User: The target is a bacterial class II aldolase/adducin family protein, and the binder is a nanobody, numbered sequentially along its chain.

Target sequence: MIDEGYIKFDSHWRQTGPLDNAEIESLNRWRRPLYDAGLIGHYEEHGIGFGNLSVRTAAQRQFIISGSQTGHLPDLGAEHYALVEDYDIDRNRVYSIGAREASSESMTHAAIYELDPEIGAVVHVHSEELWAGLKGSAATTDAEVAFGTPEMAQEFRRLFKETDFQKTGMAVMAGHDSGLVSTGSNLQEAAERILAIDAKFKR

Starting nanobody: QLQLVESGGGLVQAGGSMRLSCAASGSTSRTASGWHRQAPGKQRELVAAISGDVTNYDDSVKGRFTISRDNTKNTVYLQMNSLKVEDTAVYYCARARRARRQKTYWGQGTQVTVSS

This is the structural model for those sequences.
Amino acid sequence: MIDEGYIKFDSHWRQTGPLDNAEIESLNRWRRPLYDAGLIGHYEEHGIGFGNLSVRTAAQRQFIISGSQTGHLPDLGAEHYALVEDYDIDRNRVYSIGAREASSESMTHAAIYELDPEIGAVVHVHSEELWAGLKGSAATTDAEVAFGTPEMAQEFRRLFKETDFQKTGMAVMAGHDSGLVSTGSNLQEAAERILAIDAKFKR
Amino acid sequence: QLQLVESGGGLVQAGGSMRLSCAASGSTSRTASGWHRQAPGKQRELVAAISGDVTNYDDSVKGRFTISRDNTKNTVYLQMNSLKVEDTAVYYCARARRARRQKTYWGQGTQVTVSS
């Protein structure tokens, strides 16, 4: 199983034992509906996983994110999450601990958290239907900007200032096929938003 | 409806090279694509897959085979180098589609025969 997307940042991962189960409970609660909807998962025939989610911790600049190579699992344990302890967007660096290396999308999550301290959760999903149907009408990144790059961080800063992204919590990643982001003050808000939109497209 | 057409198969000597092509029509989906193969009496197995800029290869073909995509032609390629007799199989292209749920579409297959 590999992730859809290589790690493109300088990953400073210190391998530890699993995180505390209490710390990842809300992530598991909201990941499962996203997985069941097919918004996080894997291309079974091809062995390629997609999607990730994170929640801000009490410590500034820290968040817990789904680990790499986890898209094929319907349920995750604490060993499948990473704590991002710090990051440096300008130097393209992510510092993490856990039994699993942080998602290849960790820099994108970090960039979003820097936009607004009220953002407490970030959900990254894949859907061809939502991507195609919302591209151009929802806040949309430049098609020439690849995921997981410093340029993507700059795109989210642009969206926050120049579009309705701050208000809606929704963005289409035009340079990342099928990729979308939903944000919220907590995981419930971020996940329920994208699940509701997905349900309308499936009707 | 999505349709996949393979081309490029045939007979080749061991050590030789061959390029397979898979053209898609009826849809512009840009999600995961792959090549699978089925030798006589064996189950179909993944050879190579591509999604975005990520590739996934079976260990038996790493370093010899390369999957690539041309989005302007909606076509996926498999470049096969240093071919071996055990690479003899019917090669199928496949594309994952996520309309309401994930569904995999398969081509009809193209025969690759590697002679000693």

Every structure and effect on binding described here is computed rather than measured.

How does the candidate V54N/A96W/T104N compare with the start?

Model: It scores far below the start, which remains the running best. In the starting nanobody, V54 in CDR2 lies against target I2, E4, G5 and Y6, while CDR3 residues A96 and T104 meet target Y43 and E45, respectively. The candidate cannot be placed reliably on the target. Tryptophan may be too bulky beside Y43, but the three effects cannot be separated.

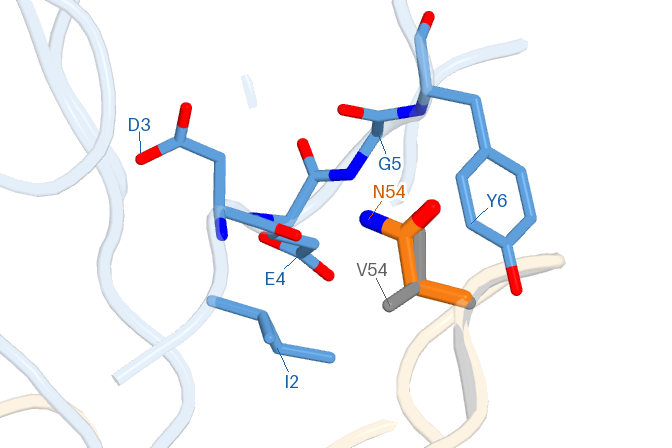
V54N is overlaid on the earlier pose near target I2, E4, G5 and Y6, with the old side chain gray, the new one orange and target residues blue. Here and below, any dashes link polar atoms that lie close in one sampled model; the description keeps to bonds found in a majority of the models.

User: What about S33Y/R98I?

Model: This pair is predicted to be deleterious. Binder position 33 in CDR1 only grazes target H46 with either side chain. In CDR3, isoleucine keeps R98's contact with target Y43 and F50 but loses its hydrogen bonds to the backbone of G38 and H126. Binder S51 also loses target E4, and V54 loses target I2, so the cost could lie in several places.

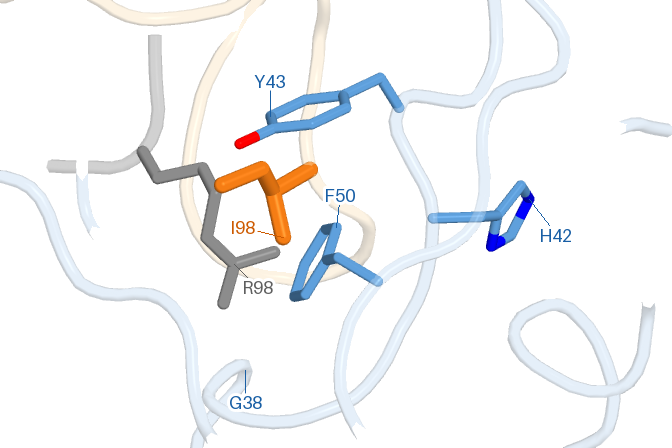
R98I appears near target G38, Y43 and F50, with the old binder overlaid on the new pose.

User: How does N56D/A96V fare?

Model: It is computed to be strongly unfavorable, with no dependable binding geometry. Binder N56 in CDR2 touches target I2 and hydrogen-bonds to the backbone of H46. Aspartate's side chain cannot donate such a bond, and a branched valine at 96 might crowd target Y43. Either could contribute.

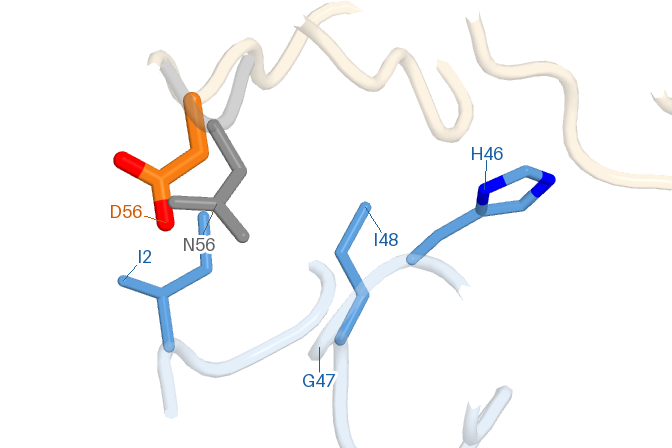
N56D is overlaid on the earlier pose beside target I2, H46, G47 and I48.

User: What happens with A99Q/R100G?

Model: It scores above the start and becomes the running best. In CDR3, A99 brushes target E129, whereas Q99 has no stable partner here. Glycine gives up R100's packing and hydrogen bond with target K202. Binder T31 and R97 also lose polar links to target E128, and S51 loses packing against target E4. These losses do not explain the gain.

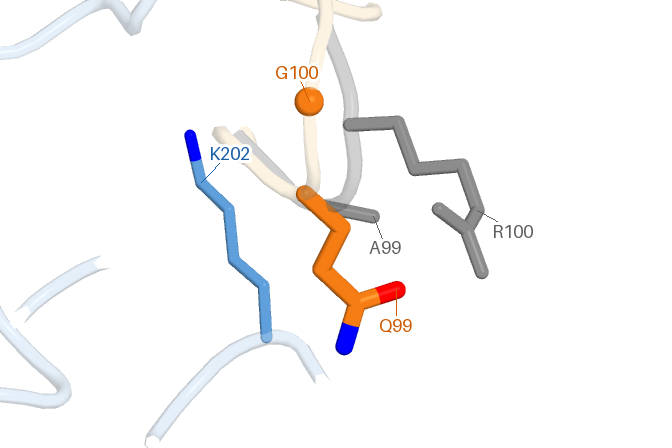
A99Q/R100G is shown with target K202, the old binder overlaid on the new pose.

User: And S51A/G52N/R98M?

Model: This candidate is predicted to be beneficial, and all three replacements join the running best. In CDR2, A51 keeps the contact with target I48. Where G52 only skims target D177, asparagine rests against H176 and D177 and hydrogen-bonds to the latter's backbone. M98 loses arginine's hydrogen bonds but fits against target G38, Y43 and F50, a reasonable setting for a flexible nonpolar chain. Binder T31 regains its bond to target E128. N52 is a plausible contributor, though no replacement is isolated.

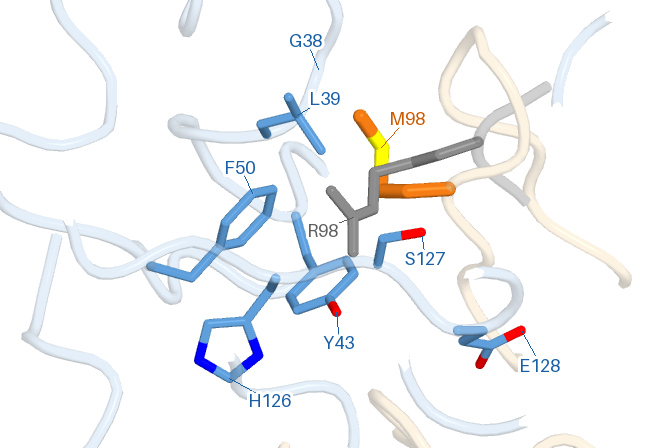
R98M is shown among target G38, Y43, F50 and H126.

User: What does D53V/T104R do?

Model: It scores far below the running best. R104 trades threonine's hydrogen bond to target E45 for salt bridges with E44 and E45, but valine removes the CDR2 salt bridge from D53 to target K8. Binder Q102 also loses target H42 and Y43, and V54 loses target I2. The new charge pairs apparently fail to offset these losses.

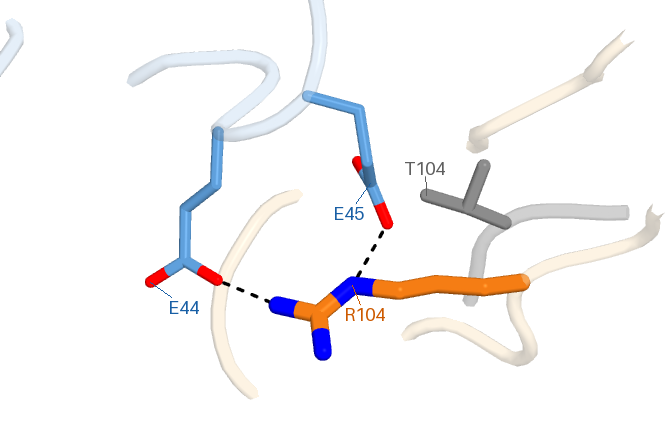
T104R is shown beside target E44 and E45.

User: How about A49L/A96S?

Model: The pair is predicted to be strongly deleterious. Binder A49 in CDR2 sits against target H46, and A96 against target Y43. The candidate has no reliable placement, so its contacts are unknown. Leucine may overfill a tight space, while polar serine may suit the aromatic ring less well than alanine.

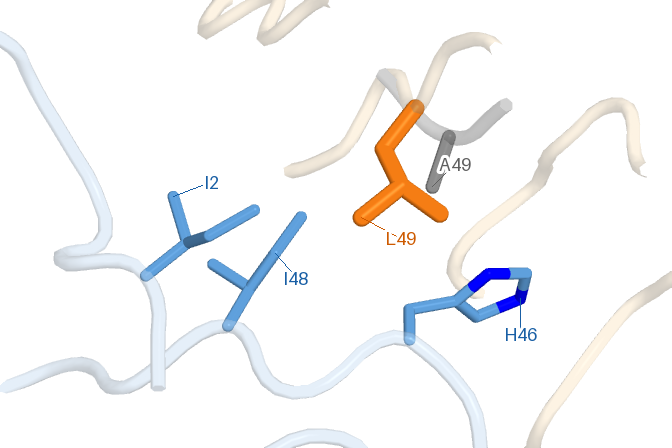
A49L is shown near target I2, H46 and I48.

User: What is the prediction for T55N/G100S?

Model: It is computed to be unfavorable. In CDR2, N55 keeps the main-chain hydrogen bond to target Y6 but lacks threonine's additional bond. G100 brushes target A37 and K202, while serine finds no lasting contact. Binder M98 gains target H126, but Q102 loses target H42, Y43 and E44. The cost may therefore come from either loop.

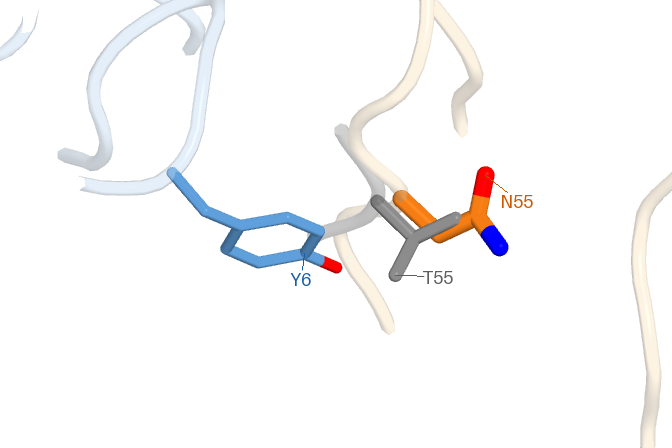
T55N is shown next to target Y6.

User: Where does A51V/D53A rank?

Model: It scores far below the running best. V51 adds target Y43 to its I48 contact, but A53 cannot pair with target K8. Binder T55 also loses its bonds to target Y6, and V54 loses target I2. As with D53V, this suggests that the salt bridge helps hold CDR2 in place, although neither candidate changes D53 alone.

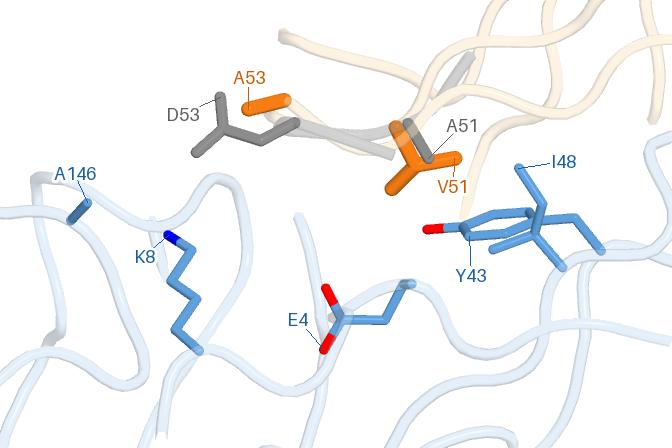
A51V/D53A is shown with target E4, K8, Y43 and I48.

User: What comes of N52H/T55V?

Model: This candidate is predicted to be deleterious. H52 keeps the bond to the target's D177 backbone and adds hydrogen bonds to Y43, H126 and S178. However, V55 loses threonine's bonds to target Y6, binder V54 also leaves Y6, and D53 parts from target K8. A richer network at one position seems not to compensate for loosening its neighbors.

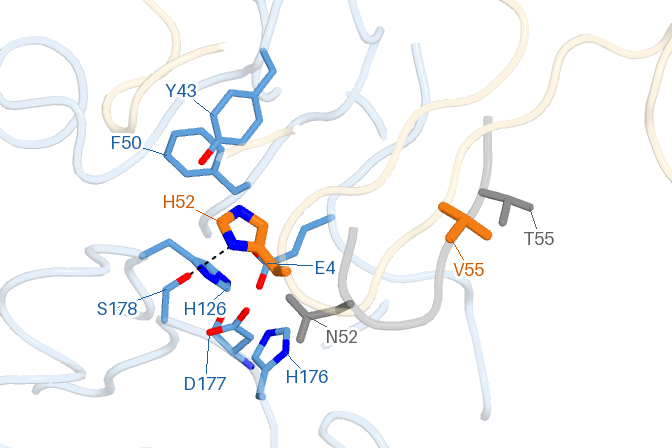
N52H/T55V is shown with target Y43, H126, D177 and S178.

User: And A32F/N52H?

Model: It is computed to be strongly unfavorable, and no trustworthy complex emerges. In the running best, A32 in CDR1 contacts target Y43, and N52 contacts target H176 and D177. Since H52 is accommodated in the previous candidate, crowding by phenylalanine is the likelier cause, though that is an inference.

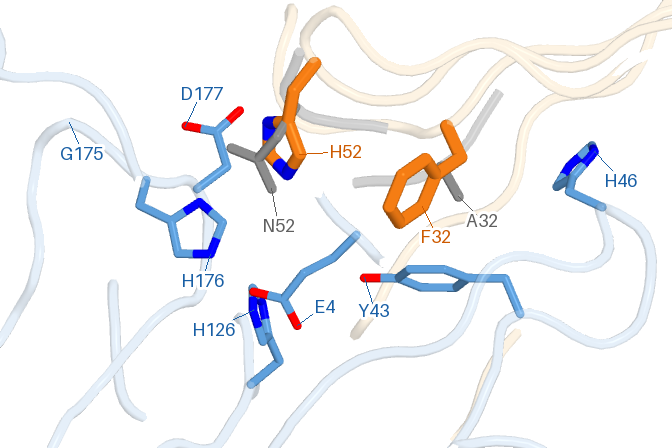
A32F/N52H is shown near target Y43, H46, H176 and D177.

User: How does G34Q/A49L compare?

Model: It scores far below the running best. Binder G34 in CDR1 lightly touches target H46, and A49 rests against the same histidine. Both replacements add bulk there, and the candidate cannot be positioned reliably. Both candidates containing A49L share this result, suggesting limited room around H46.

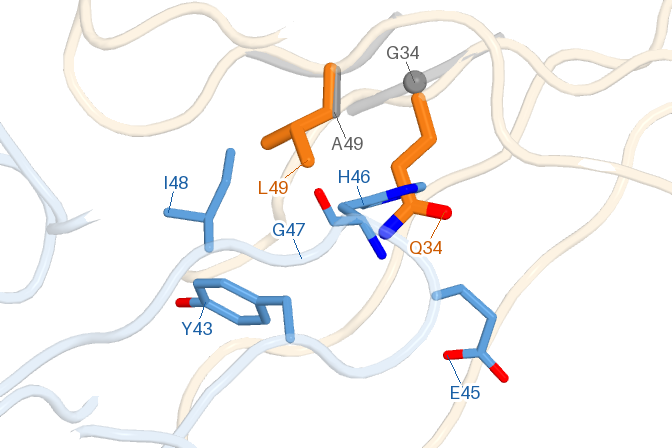
G34Q/A49L is overlaid on the earlier pose near target Y43, E45, H46 and I48.

User: What about S29Y/G100R?

Model: The pair is computed to be favorable and becomes the running best. In CDR1, tyrosine exchanges serine's hydrogen bond to target E128 for packing against E128 and A132, on a helix. The restored R100 only grazes target K202, much as glycine does. The ring's broader contact is thus the more likely source of the gain, though it is not tested alone.

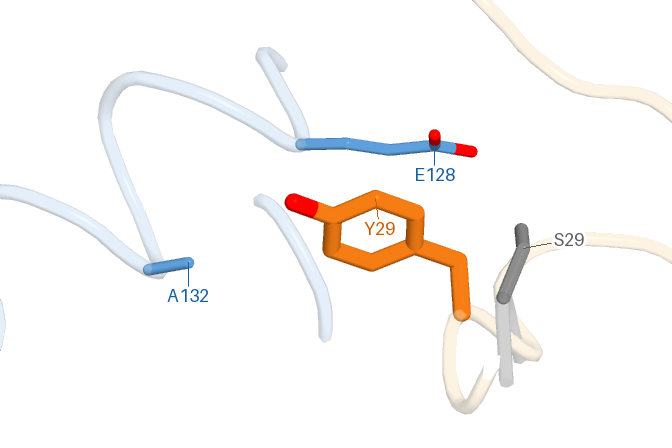
S29Y is shown beside target E128 and A132.

User: How does Y29H/A32T/D53N fare?

Model: It is predicted to be strongly deleterious. H29 keeps target E128 but loses A132, while T32 retains target Y43 and adds a hydrogen bond to H46. Neutral N53 loses the salt bridge to target K8, and binder N56 loses its bond to the target's G47 backbone. Asparagine is close to aspartate in shape, so charge may be what matters at 53, but the other replacements could share the cost.

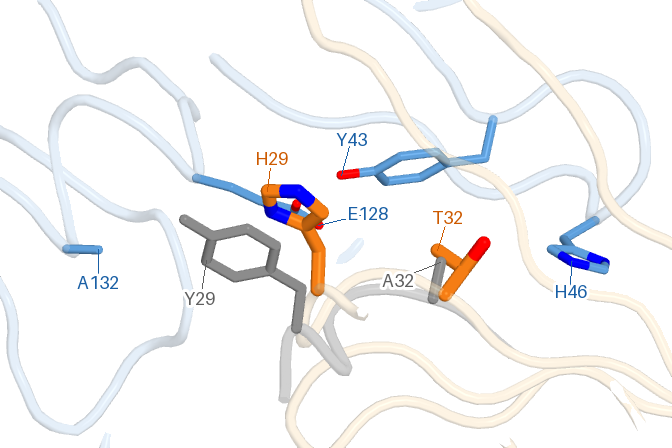
Y29H/A32T is shown with target Y43, H46, E128 and A132.

User: What happens with Y29W/R100S?

Model: It scores far below the running best. W29 meets target E128 and E129 instead of E128 and A132, and S100 loses the faint contact with target K202. Binder A32 and T104 gain contacts, but R97 loses its salt bridge to target E128, and Q102 loses target H42 and Y43. Either replacement might unsettle CDR3.

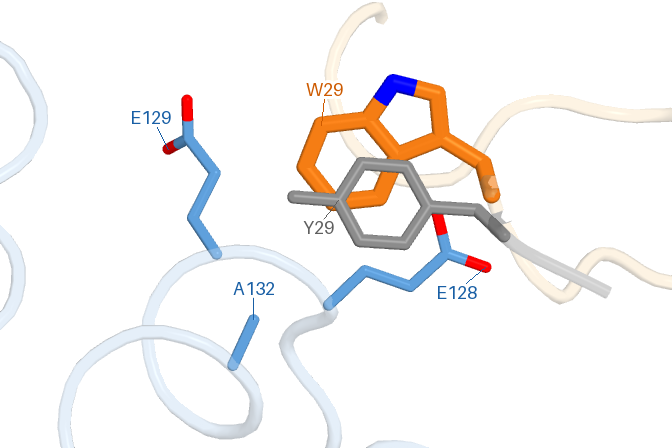
Y29W is shown near target E128, E129 and A132.

User: Which design is best overall, and what does this target want from a binder?

Model: The running best after S29Y/G100R leads the series. It scores far above the start and has a confidently predicted interface. Its net replacements are S29Y/S51A/G52N/R98M/A99Q, since position 100 returns to arginine.

Best sequence: QLQLVESGGGLVQAGGSMRLSCAASGSTYRTASGWHRQAPGKQRELVAAIANDVTNYDDSVKGRFTISRDNTKNTVYLQMNSLKVEDTAVYYCARARMQRRQKTYWGQGTQVTVSS

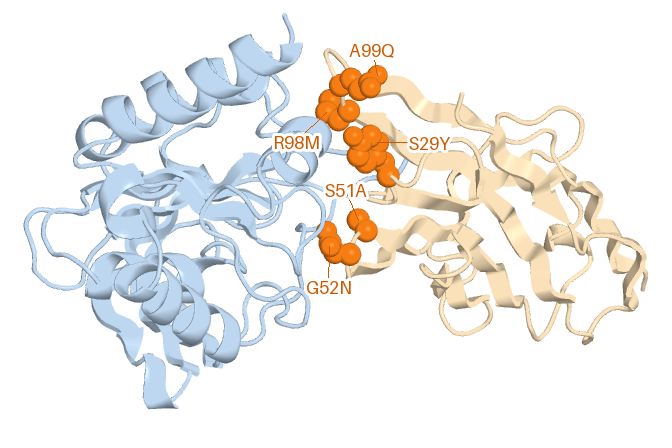
The whole final complex shows the target in pale blue and the binder in pale orange, with side chains that differ from the start as orange spheres.

The predictions favor a CDR2 with acidic D53 facing target K8, nonpolar V54 against the target's N-terminal loop, and T55 hydrogen-bonding to target Y6. Asparagines at 52 and 56 reach the target backbone at D177 and at H46 and G47, respectively.

Elsewhere, the favored design lays tyrosine 29 against the target helix and methionine 98 against target F50. Binder R30 and R69 pair with target D177, R97 pairs with target E128, and Q102 holds the target loop from H42 to E44. Framework H36, L46 and W106 cover target E45 and H46.

The predictions also favor small residues at binder positions 32, 34, 49 and 96, around target Y43 and H46. They argue against adding bulk there, removing the charge at 53, or trading established CDR2 and Q102 contacts for new ones. Because every candidate combines replacements, these preferences for individual positions remain inferences.